# A helical minibinder against a cyclophilin-like protein

Target, a cyclophilin-like domain-containing protein from Lactobacillales (possibly a single domain of it): MICSGCTASSATKDPALNSSTMKNSNSGKHSLEENGEVAVMNIMIEKKPFQIELESNQATKKLIARLPLNLKMNDLHGNEKYAYLLETLPTEIEQVNEIEKGDVMLFGSDCLVLFYQTFSTNYSYTKIGKVKEADQLDFISELEAINVVLTP

Starting minibinder, 73 residues: NPEERLEELEALYEEGVAILERGPSAEVIAEFEALKAEFSAVGATLPEEDKQIKIELGSELHEMYRSVMDAAQ

Here is the predicted structure of the unmutated complex.
């Protein structure tokens, strides 16, 4: 038999320490739009400035805390640029039925992906955000790699 | 020990290739995602001089994953 090596051996965390933790991202008014702040991250792509409207999730919160980042993103399949991060991010993986130009995704826990074409897919990613004015991204299709600087 | 970390990364790469060669299935995807988490954790411990190797091996795993998923259509 395959041993189920899942031992609940050590809860190394202390969840009871802050049992009454209050989360202010509450659904106080149950606004359809969350009424939260829209987080924006700046992205310089080959000397051209853009902004990314960020998803509200644990991955983006951790990513923002690690800025600034300098990345070399390589092309794959003529529709994405990707880069591996040195450290992992928490994931909230979901199936994405359609990729839109400008979408920014996390593949696995450490591969940041910028899509520059729209296409249908059944791939699974954690959503990070979407580049504003993504129609201005066409110039990267001619490049095998791009230099990217992410800043708050 | 940097040499041990790099050997571990390369072993995880080979394991990832073997998982993906079994073809697209929910089991393969789940095993690959777990393998990828280990690959990423080890890669994060590499010295800067070895970062290019992580990028190259990770890129190959990413491409294989995409190819397996596309073949499932």
């Amino acid at each position: 038999m395959i041993c189920s090596g899942c031992t609940a051996s050590s809860a190394t965390k202390d969840p009871a320490l802050n049992s009454s933790t209050m989360k202010n991202s509450n659904s106080g008014k149950h606004s359809l739009e969350e009424n939260g702040e829209v987080a924006v991250m700046n992205i310089m792509i080959e000397k051209k400035p853009f902004q990314i409207e960020l998803e509200s999730n644990q991955a983006t919160k951790k990513l923002i805390a690690r800025l600034p980042l300098n990345l070399k993103m390589n092309d794959l399949h003529g529709n994405e640029k990707y880069a591996y991060l040195l450290e992992t991010l928490p994931t909230e993986i979901e199936q994405v039925n359609e990729i839109e130009k400008g979408d920014v995704m996390l593949f696995g826990s450490d591969c940041l992906v910028l899509f520059y074409q729209t296409f249908s897919t059944n791939y699974s990613y954690t959503k990070i955000g979407k580049v504003k004015e993504a129609d201005q991204l066409d110039f990267i299709s001619e490049l095998e790699a791009i230099n990217v600087v992410l800043t708050p | 020990n940097p040499e041990e970390r790099l050997e571990e990364l390369e072993a995880l790469y080979e394991e990832g290739v073997a998982i993906l060669e079994r073809g697209p299935s929910a089991e393969v995807i789940a095993e690959f995602e777990a393998l990828k988490a280990e690959f990423s954790a080890v890669g994060a411990t590499l010295p800067e001089e070895d970062k290019q190797i992580k990028i190259e091996l990770g890129s190959e795993l990413h491409e294989m994953y995409r190819s397996v998923m596309d073949a499932a259509q």

The target site combined strands bearing Leu76, Glu80, Tyr82, Tyr84, Phe107 and Asp110 with loops bearing His77, Leu86, Glu87, Tyr123 and Tyr125. However plausible they seem, all structures and binding effects here were computed, and none was measured.

## Binder helices 2 and 3

Round 1 paired A44N with R66N and scored below the starting design. A helix 2 alanine and a helix 3 arginine both became asparagine, which generally suits helices less well. Neither design could be placed reliably on the target, so contacts offered no explanation.

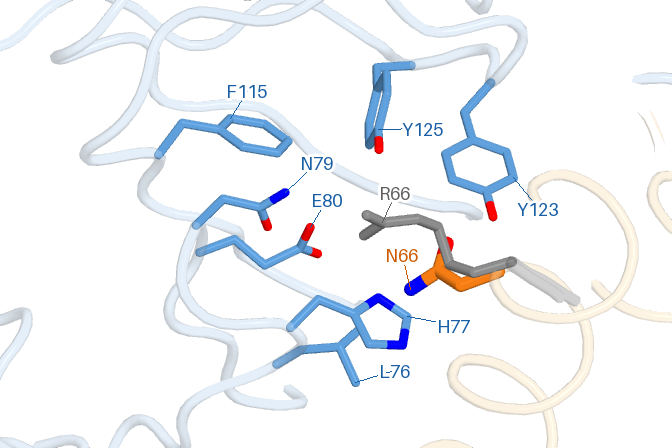
R66N, with the old side chain in gray, the new one in orange, and target residues including Leu76, Glu80 and Tyr123 in blue. Dashes in these pictures mark polar contacts in a single prediction; only those that persist from model to model count as bonds in the text.

In round 2, K54D was computed to be unfavorable. It reversed a charge on helix 3, and the binding mode remained uncertain.

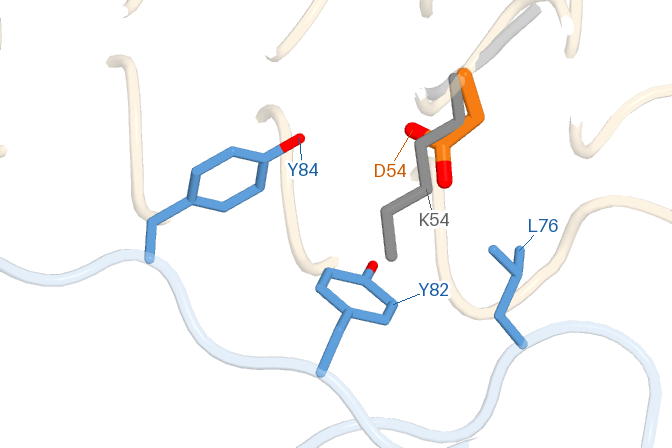
K54D near target Leu76, Tyr82 and Tyr84, with the old binder laid onto the new pose.

Predicted binding was also weaker with R66V in round 3. Trading a long cation for a short, branched hydrocarbon produced no dependable interface to interpret.

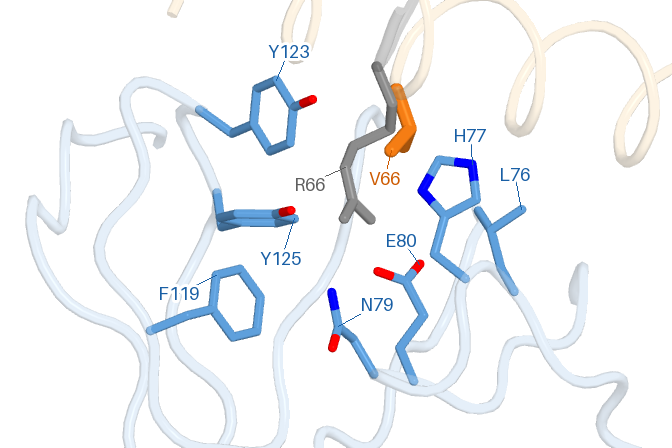
R66V with target Leu76, Glu80, Phe119 and Tyr123.

E63A, in round 4, was predicted to be tolerated, with no clear gain. Removing this helix 3 carboxylate left the binder's placement unresolved, and the starting design was retained.

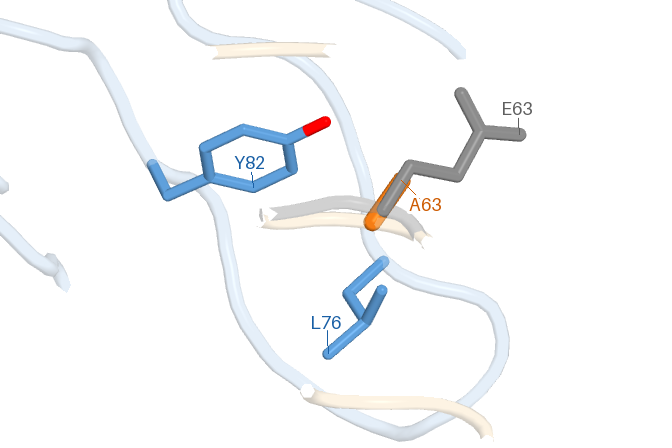
E63A near target Leu76 and Tyr82, with the old binder superimposed on the new pose.

Round 5 combined F32G and K51E, which scored below the start. Helix 2 lost an aromatic ring and helix 3 had a charge reversed. Glycine may have loosened the fold, but there were still no trustworthy contacts to consult.

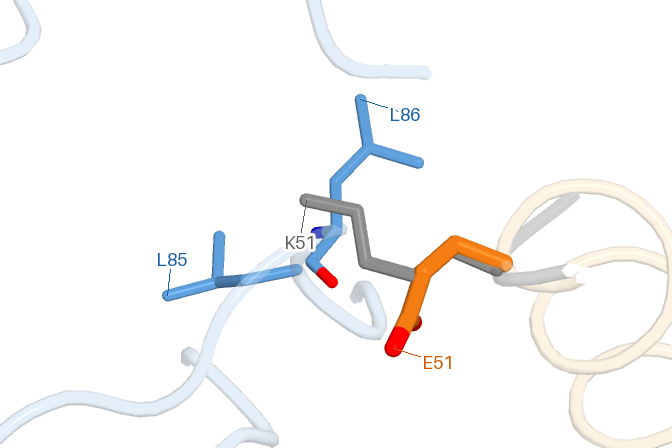
K51E beside target Leu85 and Leu86, with the old binder overlaid on the new pose.

## The strand surface around target Tyr84

Round 6 introduced K36M and H62Y, and predicted binding became far stronger. The binder now had a defined position. Its Tyr62, on helix 3, lay against target Leu76, Tyr82, Tyr84, Phe107, Cys111 and Val113, and hydrogen-bonded to Glu80 and Tyr125. Tyrosine seemed well suited here, offering a ring to the hydrophobic patch and a hydroxyl to its polar edge. Binder Met36, on helix 2, only grazed target Tyr84 and Phe107, suggesting a lesser role, although the substitutions were not tested separately. Both were carried forward.

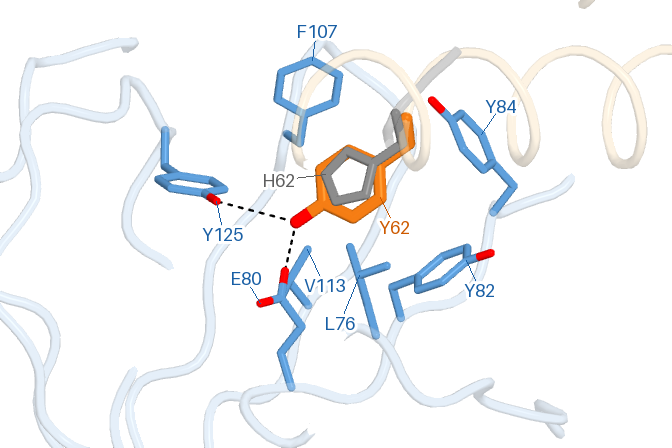
H62Y among target Leu76, Glu80, Tyr82, Tyr84, Phe107 and Tyr125.

With S59I and Y62F in round 7, the modelled interface deteriorated sharply. Binder Phe62 kept most of the ring contacts but lost target Val113 and the hydrogen bonds to Glu80 and Tyr125. Binder Ile59 reached target Tyr84 as well as Tyr82, which the serine had already touched. The missing hydroxyl was a likely cause, though the bulkier isoleucine could have contributed.

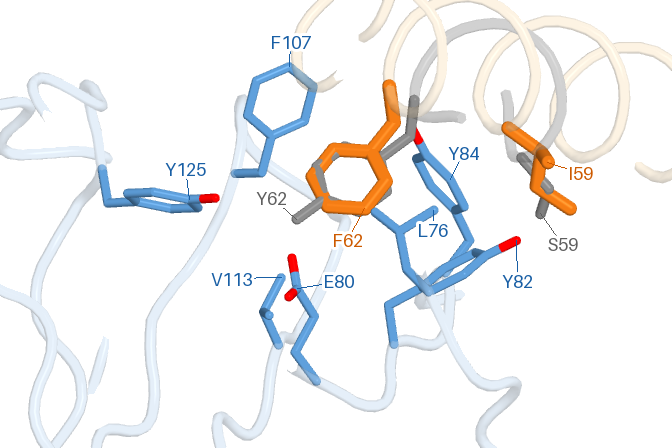
Y62F and S59I with target Glu80, Tyr82, Tyr84 and Tyr125.

G58A alone, in round 8, was predicted to be highly advantageous. Binder Gly58 had made a backbone hydrogen bond to target Tyr84, whereas alanine rested against that residue. The methyl group probably filled a small gap and steadied helix 3. Binder Tyr65 and Asp70 also gained contacts with target Tyr123. The gain came despite binder Phe32 leaving target Phe107, and binder Ser40 and Tyr62 losing their respective hydrogen bonds to target Ser109 and Tyr125. Ala58 joined the best design so far.

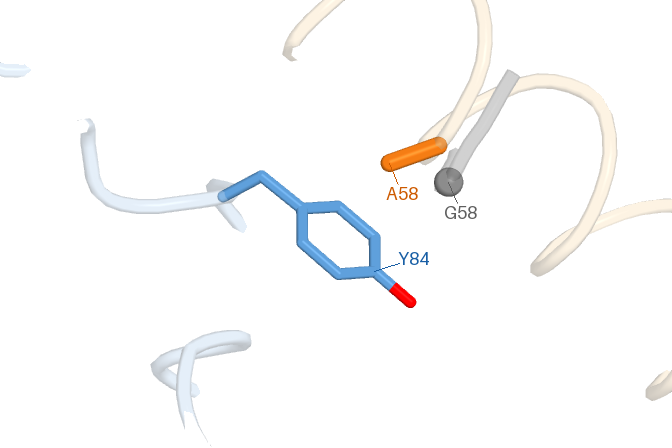
G58A beside target Tyr84.

## The target's Leu86 loop and Tyr123 flank

Round 9 tried K51I with K54N and scored far below the best design so far. On helix 3, Lys54 had formed a salt bridge with target Asp110 and hydrogen bonds to the backbone of Leu85 and Leu86. The shorter, neutral asparagine held no lasting contact. Binder Ile51 only brushed target Leu86, where lysine had packed. New hydrogen bonds elsewhere did not compensate, suggesting that the reach and charge of one or both lysines mattered.

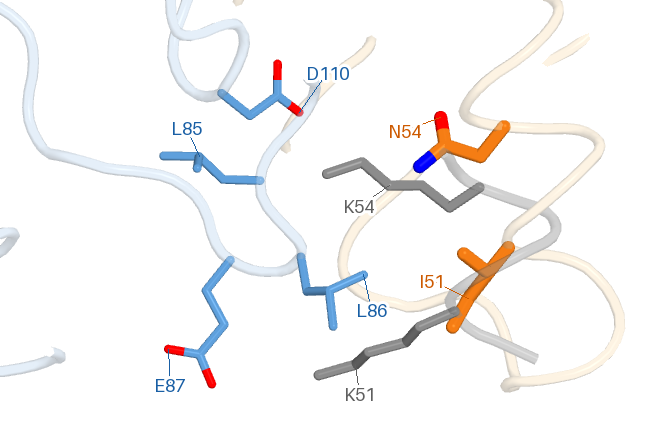
K54N and K51I with target Leu85, Leu86, Glu87 and Asp110.

The modelled interface improved in round 10 with I29K and I55V. On helix 2, Ile29 had lacked a consistent partner, while lysine reached target Tyr123. On helix 3, Val55 kept isoleucine's contact with target Leu86 and added Tyr84. Either new contact could have helped, even as binder Glu48 came near the like-charged target Glu87 and binder Lys54 lost its bond to the target's Leu86 backbone. Both substitutions were kept.

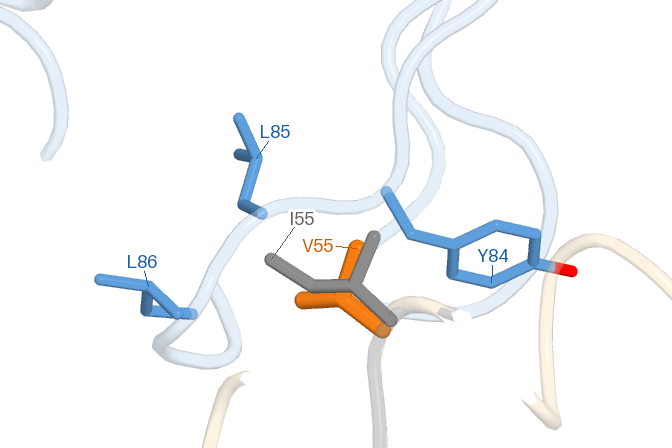
I55V next to target Tyr84, Leu85 and Leu86.

In round 11, E33K with A58G was computed to be strongly unfavorable. Binder Glu33 had leaned on target Phe107, but lysine found no stable partner. Restoring glycine at binder position 58 left little contact with target Tyr84, which binder Tyr62 also ceased to pack against. This agreed with the benefit of alanine in round 8, although the charge reversal may have shared the blame.

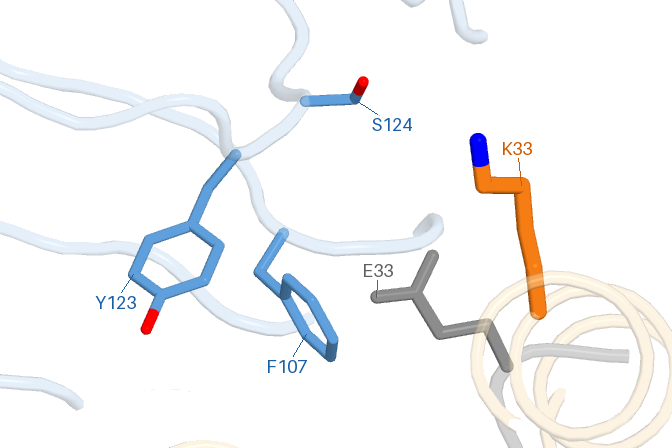
E33K with target Phe107, Tyr123 and Ser124.

Round 12 brought M36Y and D70Q, and predicted binding was much weaker. Binder Met36 had by now settled against target Tyr84; tyrosine instead met Phe107 and Gly108 and hydrogen-bonded to Asp110. Near the end of helix 3, Asp70 had packed and hydrogen-bonded with target His77 and Tyr123. Glutamine preserved the His77 interactions but held Tyr123 only through a backbone hydrogen bond. Lost packing on either target tyrosine may have outweighed the new contacts.

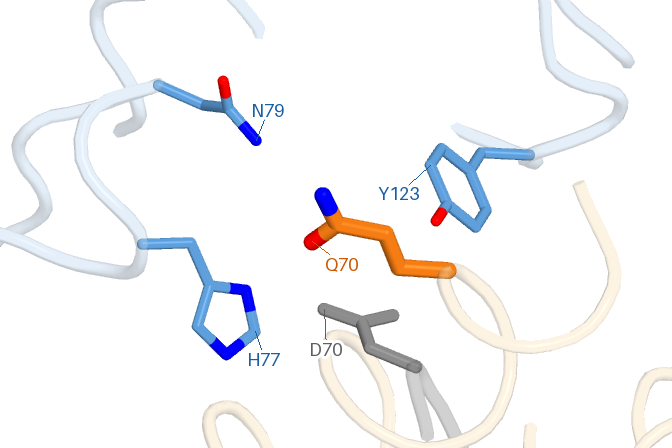
D70Q near target His77, Asn79 and Tyr123.

## Along the binding face of helix 3

E63Q, in round 13, scored about level with the best design so far and was not adopted. Glutamine kept the hydrogen bond to target Tyr82 while giving up the packing against it. A negative charge at binder position 63 therefore appeared dispensable.

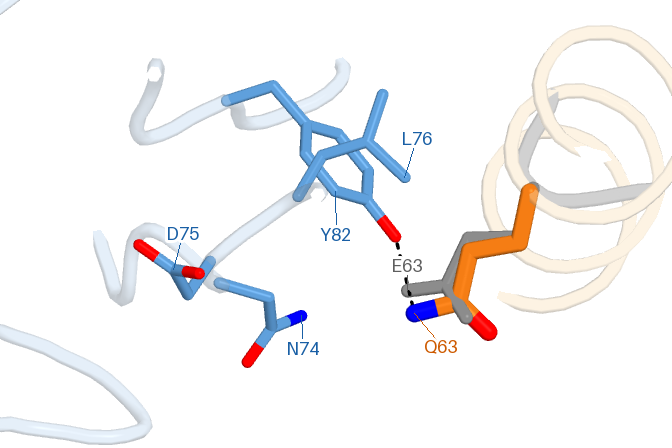
E63Q with target Asn74, Asp75, Leu76 and Tyr82.

Round 14 combined V55I and R66Y, a pair predicted to be severely damaging. Binder Arg66 had lain along target Leu76 and Tyr123 and formed a salt bridge with Glu80, while binder Val55 touched target Tyr84 and Leu86. The variant could no longer be positioned with confidence. Because Ile55 had been compatible with a defined interface earlier, suspicion fell mainly on the loss of arginine.

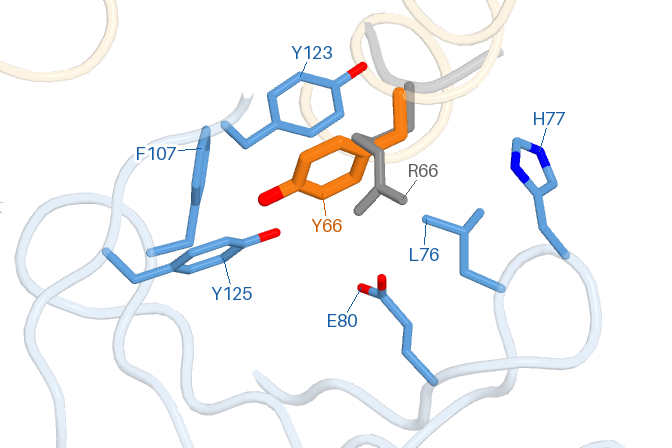
R66Y laid onto the earlier design's pose, near target Leu76, Glu80 and Tyr123.

E33L and Y62Q scored far below the best design so far in round 15. The binding mode again became uncertain. Glutamine could hardly replace the ring of binder Tyr62, which had spanned the target's hydrophobic patch while its hydroxyl bonded to Glu80. That seemed the likelier cause, but the replacement of binder Glu33 beside target Phe107 was not isolated.

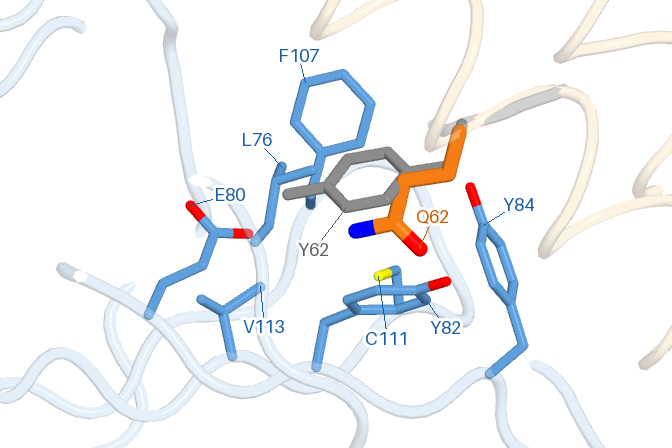
Y62Q superimposed on the earlier design's pose, among target Leu76, Glu80, Tyr82, Tyr84 and Phe107.

In round 16, K51E and Q52E made the modelled interface deteriorate markedly. Binder Glu51 still touched target Leu86 but lost lysine's packing and salt bridge with Glu87. Binder residue 52 lost its faint contact with target Leu86. Adding carboxylates near the target's Glu87 probably replaced attraction with repulsion.

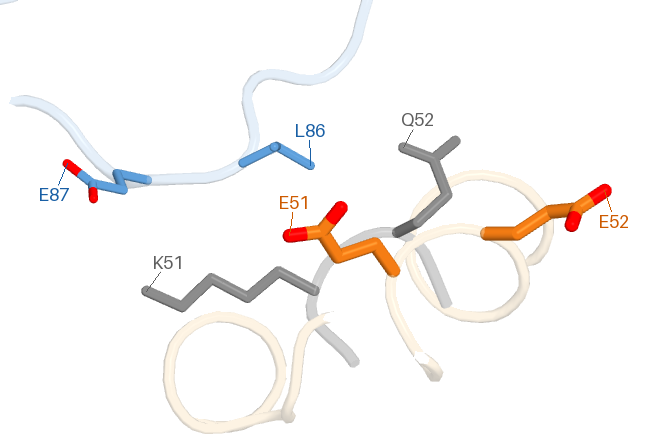
K51E and Q52E beside target Leu86 and Glu87.

Round 17 tested M36F with R66W, and predicted binding was far weaker. With no reliable placement, nothing could be seen to replace binder Met36 against target Tyr84, or the bridge from binder Arg66 to target Glu80. Asparagine, valine, tyrosine and tryptophan at position 66 had all appeared in poorer designs, consistent with a preference for a long, flexible cation. Only valine was tested alone, however, and that was before a defined interface emerged.

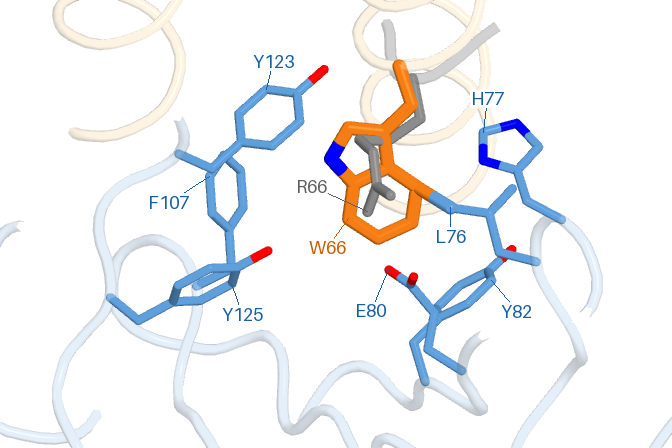
R66W overlaid on the earlier design's pose, with target Leu76, His77, Glu80 and Tyr123.

## The whole interface

The best design overall came from round 10. It carried I29K, K36M, I55V, G58A and H62Y, scored far above the start, and had a confidently predicted interface.

Final sequence: NPEERLEELEALYEEGVAILERGPSAEVKAEFEALMAEFSAVGATLPEEDKQIKVELASELYEMYRSVMDAAQ

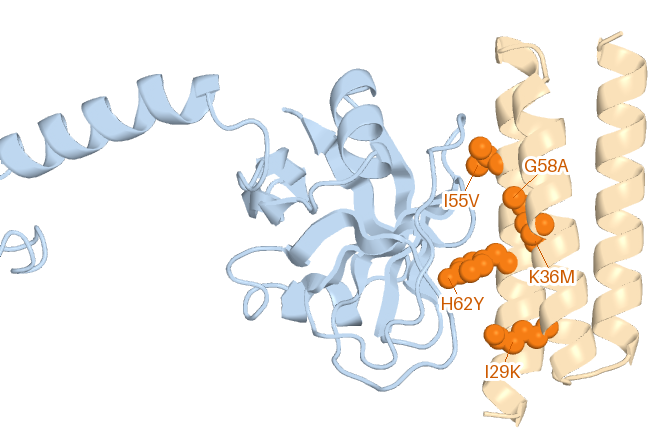
The final complex, with the target in pale blue, the binder in pale orange, and side chains that differ from the start as orange spheres.

The predictions favor a binder whose helix 3 covers the target's aromatic strand surface. At its center they favor tyrosine at binder position 62, with a ring for the hydrophobic patch and a hydroxyl for target Glu80. Alanine at 58, against target Tyr84, was the only gain traced to a single substitution. Binder Val55 and Met36 add packing on that same tyrosine, and binder Lys29 reaches target Tyr123.

Around this core, the predictions favor long, positive side chains facing the target's acids: binder Lys51 for Glu87, Lys54 for Asp110, and Arg66 for Glu80. They also support keeping binder Glu33 beside target Phe107 and binder Asp70 beside target His77 and Tyr123, while position 63 accepts glutamate or glutamine. The changes to avoid, inferred mostly from paired substitutions, are glycine at 58, loss of the ring or hydroxyl at 62, acids at 51 and 52, a short side chain at 54, and bulky aromatics at 36 or 66.